Scientist: The target is a thioredoxin family protein from a Deltaproteobacteria bacterium, possibly just one domain of it.

Target sequence: MQSLNNHSFFHTLEAPGASGLVVFTKPGCGACRHVKALLLALAADIPAPLYELNVEESPGVAAELDVFHLPAMFLFRDGALWGELHAEARREALLAAIEAAWRSV

Starting nanobody, numbered sequentially along the chain: QVQLQESGGGLVQPGGSLRLSCAASGLSIRLRIMSWYRQAPGKERELVATTRSPGGNTQYADSVKGRFTISRDNAKNTVSLQMNSLKPEDTAVYYCNLLRSISGETYDYWGQGTQVTVSS

Computed backbone of the complex, before any changes:
Amino acid sequence: MQSLNNHSFFHTLEAPGASGLVVFTKPGCGACRHVKALLLALAADIPAPLYELNVEESPGVAAELDVFHLPAMFLFRDGALWGELHAEARREALLAAIEAAWRSV
Amino acid sequence: QVQLQESGGGLVQPGGSLRLSCAASGLSIRLRIMSWYRQAPGKERELVATTRSPGGNTQYADSVKGRFTISRDNAKNTVSLQMNSLKPEDTAVYYCNLLRSISGETYDYWGQGTQVTVSS
């Protein structure tokens, strides 16, 4: 899972045709570690690169996206925020939420 | 809370120009999908133009292609619609829209609208 920060986040995700599933995390967050493990296990089924952003390292990015609770997951497609993912931390729930968000709009 | 405020409407002669502006507050527009819609009296609200992030494509209704240009200014948190070669058929209330998707469900945020009247 590739890390993004305040120097690389917008450059990476605003690029033409860019896609990504970004999980916002912080050090010592057990729920974040659990969700990251699930996403890595699903990587072959996810139609976008997986990224992580540490909100303590990059608080400005978290503020820009109105990130309040962790972990937070955002799907990017075609250089734009495509959807926010609100799903239980389970394989089937995450995959279903990702699939639904990817085909919306 | 997210608020959208349109401005720049008014009365203009056919062939004239107007620039509409939409100021957003409570949420950054960066990376978000922003649109302009319009609604003429007795008609359904219709999409006019959409802008994605700087890396994404813009889209226009066929009736305004070549005449209208949508743009965004992330630093000012605004989206604009430059309207050239205006026609009486462009007379409508113009609305700014922010689209938000949560787990595949879409939610729209709307401004109060700004009136554009094209009349000789």

What is the site like?

Colleague: The target offers strands spanning A80 to L85, hydrophobic residues such as F10, L13 and F76, and the acidic E14, E64, D66 and E84. No binder here has been made or tested; all structures and binding effects are predictions.

Scientist: The reference is our best design so far, initially the starting one. Does S101N in CDR3 lose or gain affinity?

Colleague: It gains predicted affinity and becomes the reference. Serine only pairs its backbone with target E84. Asparagine keeps that, hydrogen-bonds to the backbones of target W82 and A101, and packs against target G83, A101 and V105. Its longer amide probably bridges strand and helix.

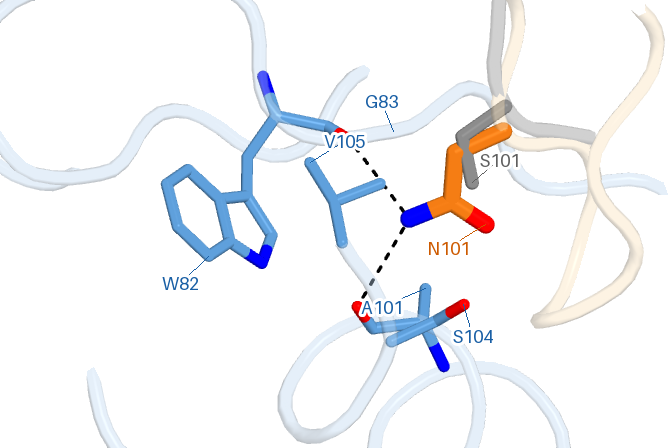
S101N near target W82, G83 and A101, with the old side chain gray, the new orange and target residues blue. Here and below, any dashes link polar atoms that lie close in one sampled model; a bond that most other predictions lack is treated as absent in the text.

Scientist: Does I33F in CDR1 with S103R in CDR3 cost us binding?

Colleague: Yes, the predicted loss is large, though no reliable pose emerges. Isoleucine grazes target V105, while serine hydrogen-bonds to target E84 and H86 and rests against A97. Both replacements are bulkier, but this mutant cannot separate their effects.

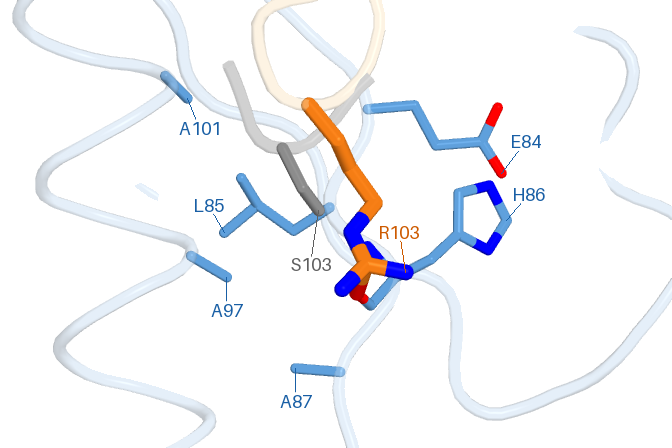
S103R with target E84, H86 and A97.

Scientist: Is L31W in CDR1 worse at binding than the reference?

Colleague: Yes, it is predicted to be worse. Leucine lies against target F10, E14, F76 and L81. Tryptophan also reaches target F9 and L65, but loses the backbone hydrogen bond to L81. The rigid ring may fit this patch awkwardly.

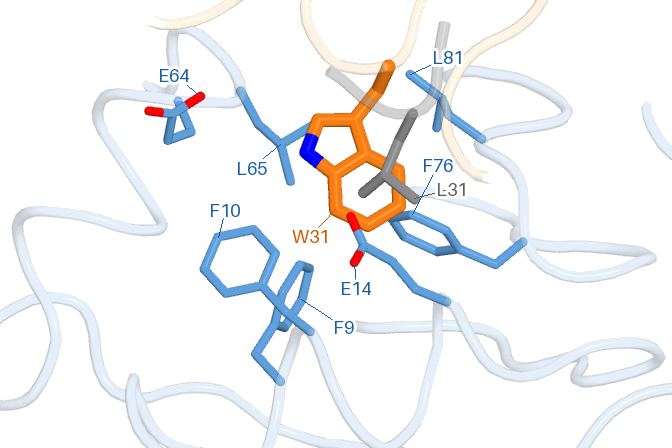
L31W with target F9, F10, L65 and L81.

Scientist: If the binder carries L31M, does binding get stronger?

Colleague: Yes, it is expected to, and this becomes the reference. Methionine keeps leucine's backbone bond to target L81, trading packing there for target L13 and A80. A flexible, unbranched chain probably follows the hydrophobic surface better.

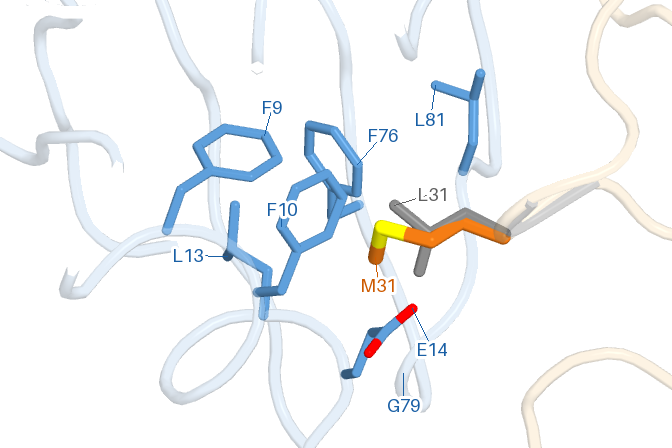
L31M with target F10, L13, F76 and L81.

Scientist: Is binding increased, decreased or unchanged by R30L in CDR1?

Colleague: Decreased, in the prediction. Leucine still touches target F10 and E64, but cannot form arginine's salt bridge to E14. The positive charge seems to matter here.

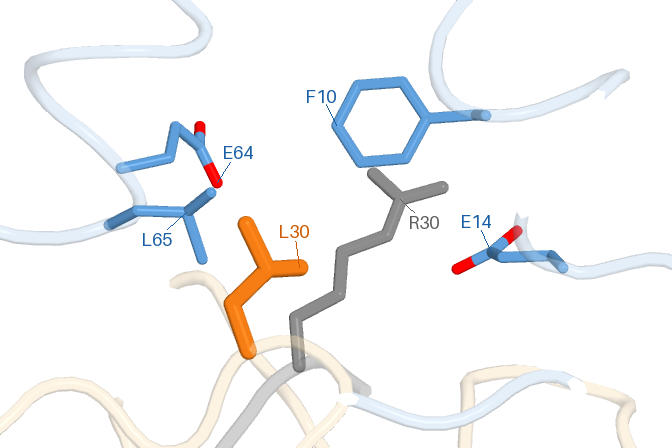
R30L with target F10, E14 and E64.

Scientist: Following S28F in CDR1, how does the binder compare?

Colleague: It is predicted to bind worse. Serine hydrogen-bonds with target E64 and D66, whereas phenylalanine finds no lasting contact. The pose shifts, and binder M31 leaves target F10 and L13. This acidic spot appears to suit a small polar residue.

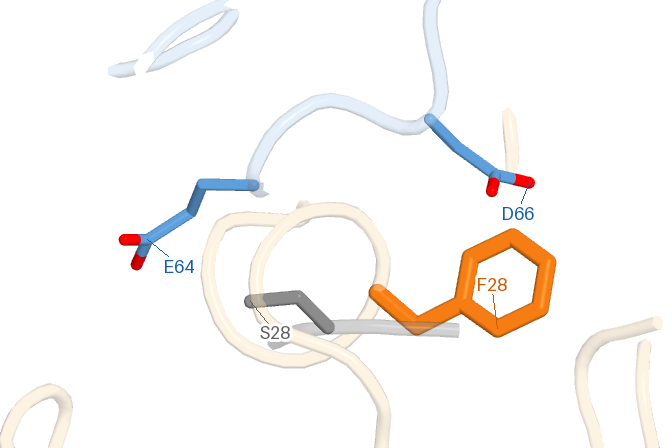
S28F with target E64 and D66.

Scientist: Does M31F, with R52Y in CDR2, lose or gain affinity?

Colleague: It loses much predicted affinity. Phenylalanine keeps most of methionine's contacts, adding target F9 and L81 packing but dropping A80. Arginine lies against target A80 and W82, while tyrosine only brushes A80. Either mutation could contribute.

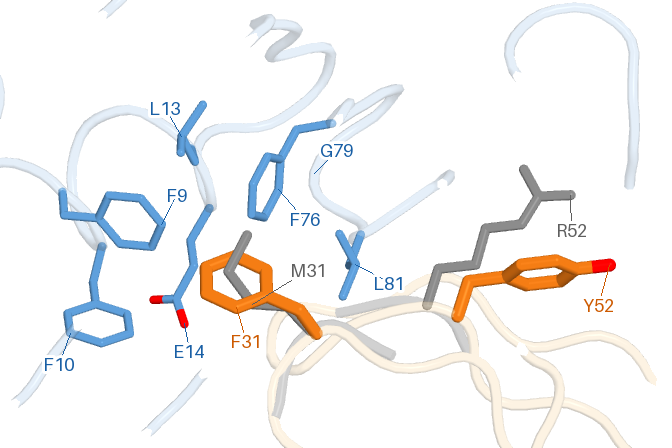
M31F and R52Y, with target F9, F10, F76 and L81.

Scientist: Does R32N with I33R, both in CDR1, cost anything?

Colleague: Yes, a great deal of predicted binding. Asparagine gives up arginine's salt bridge to target E84 and its packing on L81. Binder position 33 trades packing on target W82 for a hydrogen bond to the V105 backbone. Binder M31 also leaves target F10, L13 and E14.

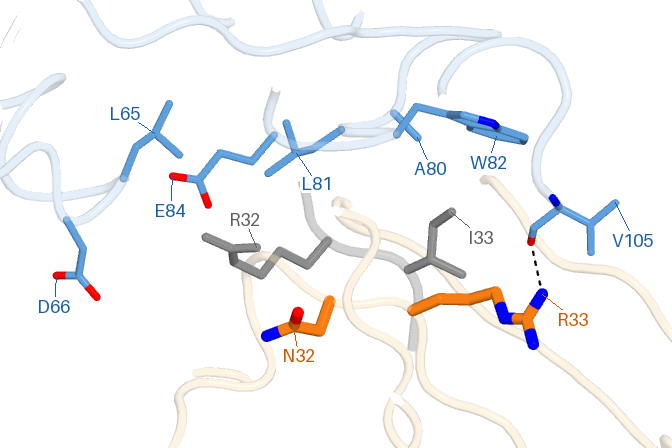
R32N and I33R with target L81, W82, E84 and V105.

Scientist: Is R32F, with I102A in CDR3, worse than the reference?

Colleague: Yes, far worse as modelled, though the pose is too uncertain to read contacts from. The mutations remove the charge that pairs with target E84 and shorten the side chain lying against target H86.

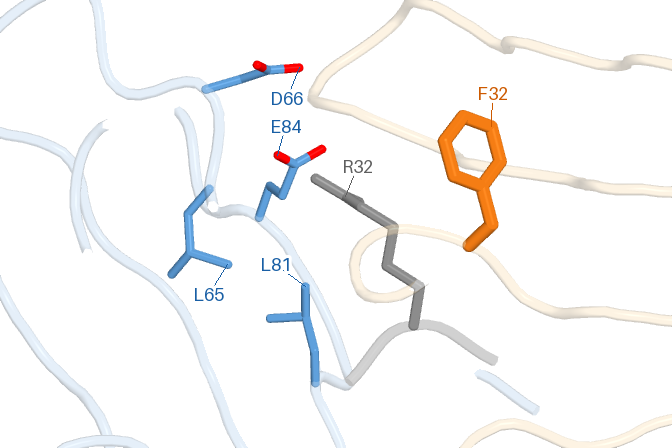
R32F with target L81 and E84.

Scientist: With M31N and R32F, does binding get stronger?

Colleague: No, it is expected to weaken sharply. Asparagine swaps methionine's hydrophobic contacts for a hydrogen bond to the target L65 backbone, and phenylalanine holds nothing steadily. The pose moves, breaking binder R30's bridge to target E14. Both nonpolar packing and charge pairing go, so neither mutation takes sole blame.

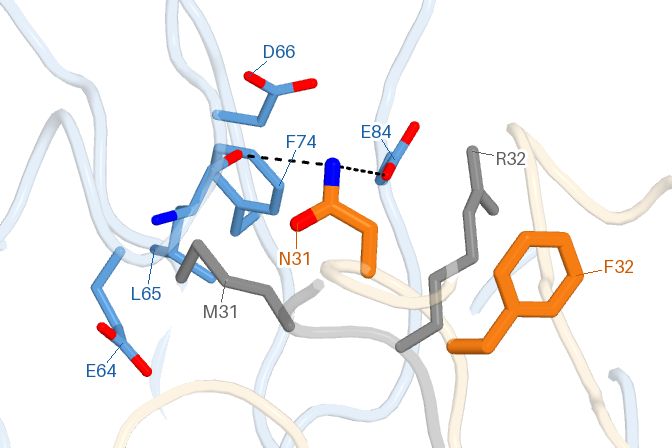
M31N and R32F near target L65 and E84, with the old binder laid onto the new pose.

Scientist: How would you classify the effect of S103R alone?

Colleague: Predicted binding is greatly decreased. Arginine keeps the backbone pairing with target E84 and leans on H86, but loses serine's hydrogen bond to the H86 backbone and its A97 contact. Binder N101, I102 and G104 lose contacts too, suggesting that bulk displaces the loop.

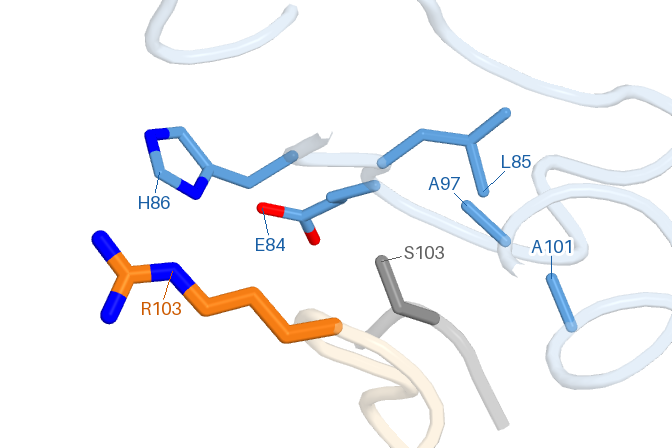
S103R with target E84, H86, A97 and A101.

Scientist: And how does S103Y compare with the reference?

Colleague: It binds worse in the model. Like arginine, tyrosine rests on target H86 and loses the same serine contacts, while binder N101 lets go of target A101. Size therefore looks like the shared problem.

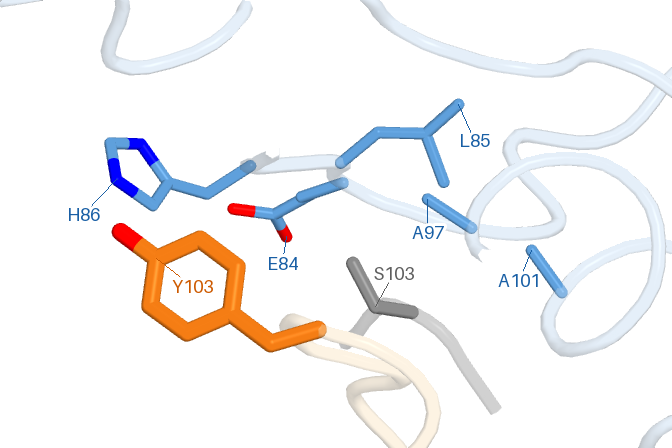
S103Y with target H86, A97 and A101.

Scientist: Does L27V in CDR1, together with I102A, lose or gain affinity?

Colleague: It loses predicted affinity. Valine lacks leucine's contact with target D66, and alanine only skims target E84 and H86, where isoleucine packs against H86. Binder R32's salt bridge also disappears. Either shortening might be responsible.

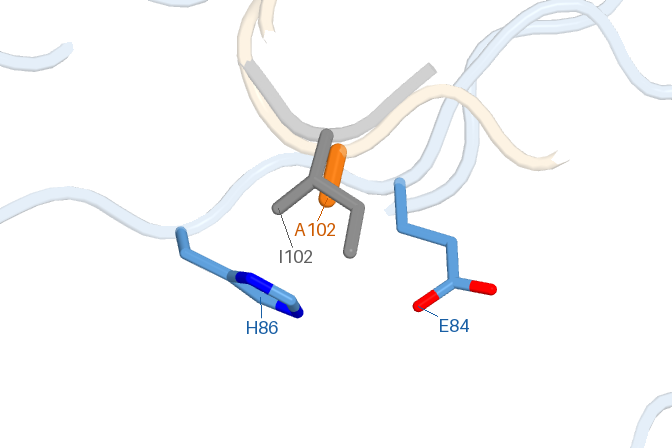
I102A with target E84 and H86.

Scientist: Does I102V cost us any binding?

Colleague: No, predicted binding holds, and the reference stays. Valine packs against target H86 as isoleucine does, so the extra carbon seems dispensable.

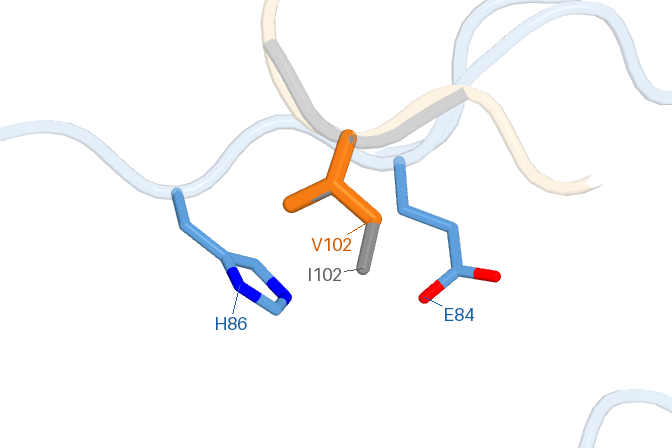
I102V with target E84 and H86.

Scientist: Is R32N by itself worse?

Colleague: Yes, it is predicted to be far worse. The contacts with target E84 and L81 vanish, and binder M31 again leaves target F10, L13 and E14, now without I33R. Arginine probably helps position the whole loop.

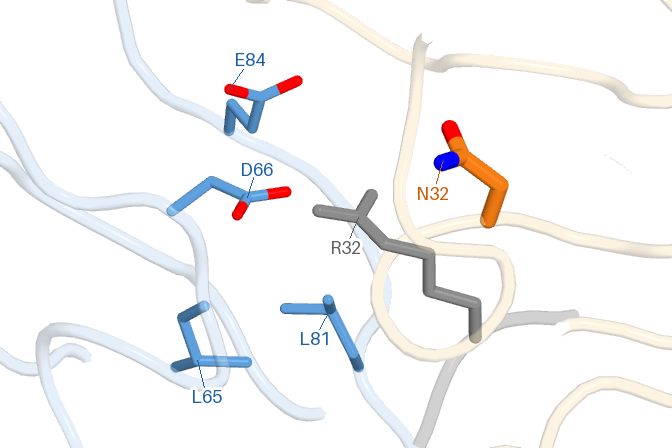
R32N with target L81 and E84.

Scientist: If the binder carries P54S in CDR2 and T106R in CDR3, does binding strengthen?

Colleague: Yes, it is expected to, and both enter the reference. Serine only grazes target E14, which proline packs against. Threonine brushes target S104 and V105, while arginine has no stable partner. These contacts don't explain the gain, and neither mutation can be credited alone.

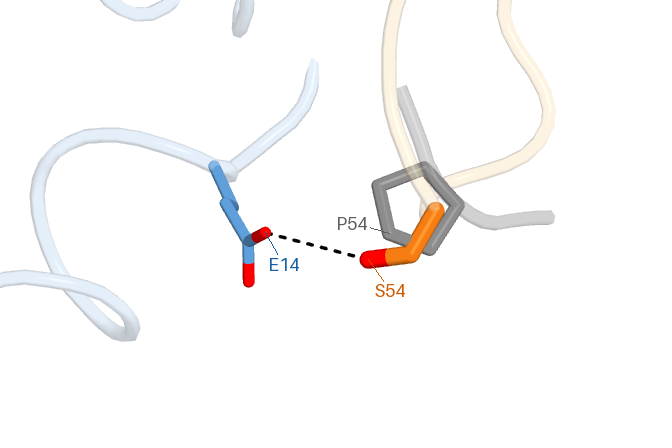
P54S with target E14.

Scientist: Does R32G leave binding increased, decreased or unchanged?

Colleague: Greatly decreased, by prediction. Glycine has no side chain to reach target E84 or L81, and binder M31 slips off target F10 and L13. This echoes asparagine and supports an anchoring role for arginine.

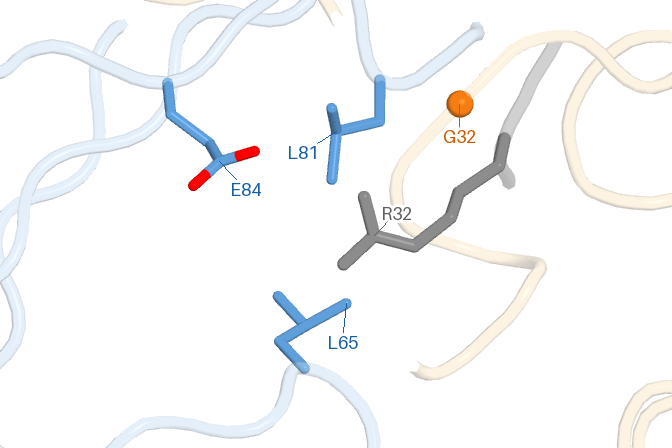
R32G with target L81 and E84.

Scientist: Following L99I in CDR3, how does the binder compare?

Colleague: It is predicted to bind comparably, so leucine stays. Both isomers touch target V105, and the branching seems to matter little.

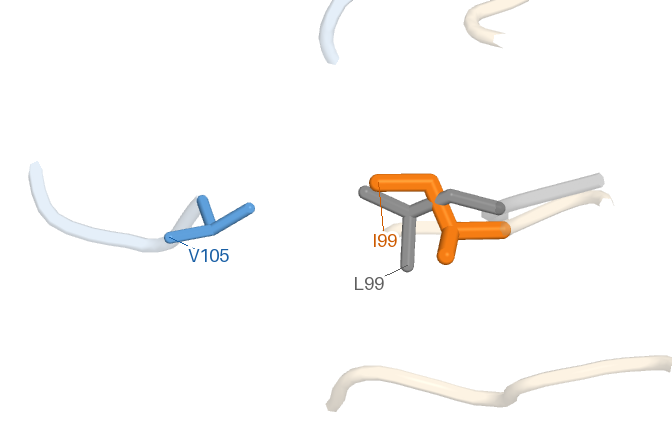
L99I with target V105.

Scientist: Does M31F alone lose or gain affinity?

Colleague: It loses predicted affinity. Phenylalanine keeps the backbone bond to target L81 and gains packing on F9 and L81 while losing A80. The contacts offer no clear cause, but with tryptophan also faring worse, the patch seems to prefer a flexible chain to a ring.

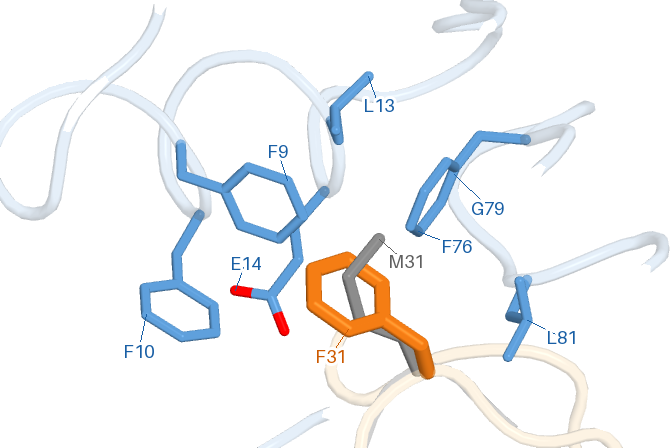
M31F with target F9, F10, L13 and F76.

Scientist: Which design is best overall?

Colleague: The one carrying L31M, P54S, S101N and T106R. It is predicted to bind far better than the start, with a confidently modelled interface.

Final sequence: QVQLQESGGGLVQPGGSLRLSCAASGLSIRMRIMSWYRQAPGKERELVATTRSSGGNTQYADSVKGRFTISRDNAKNTVSLQMNSLKPEDTAVYYCNLLRNISGERYDYWGQGTQVTVSS

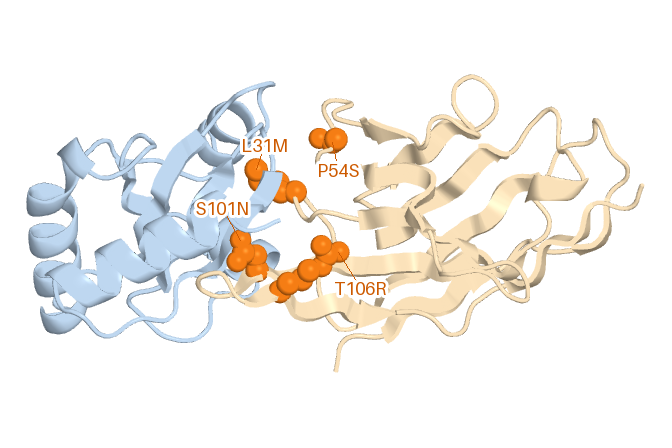
The final complex, with the target pale blue, the binder pale orange and side chains that differ from the start as orange spheres.

Scientist: What does this target want from a binder?

Colleague: In CDR1, the predictions favor methionine at 31 against target F10, L13 and F76, flanked by arginines at 30 and 32 that pair with target E14 and E84. A small polar residue at binder 28 suits target E64.

In CDR3, they favor backbone pairing with target E84, asparagine at 101 to bond with the target W82 and A101 backbones, and a small serine at 103. Isoleucine or valine serves at binder 102, and leucine or isoleucine at 99. S54 and R106 in the binder are supported only as a pair.

The predictions argue against aromatic rings at binder 28 and 31, bulk at 103, and giving up either CDR1 arginine, above all R32.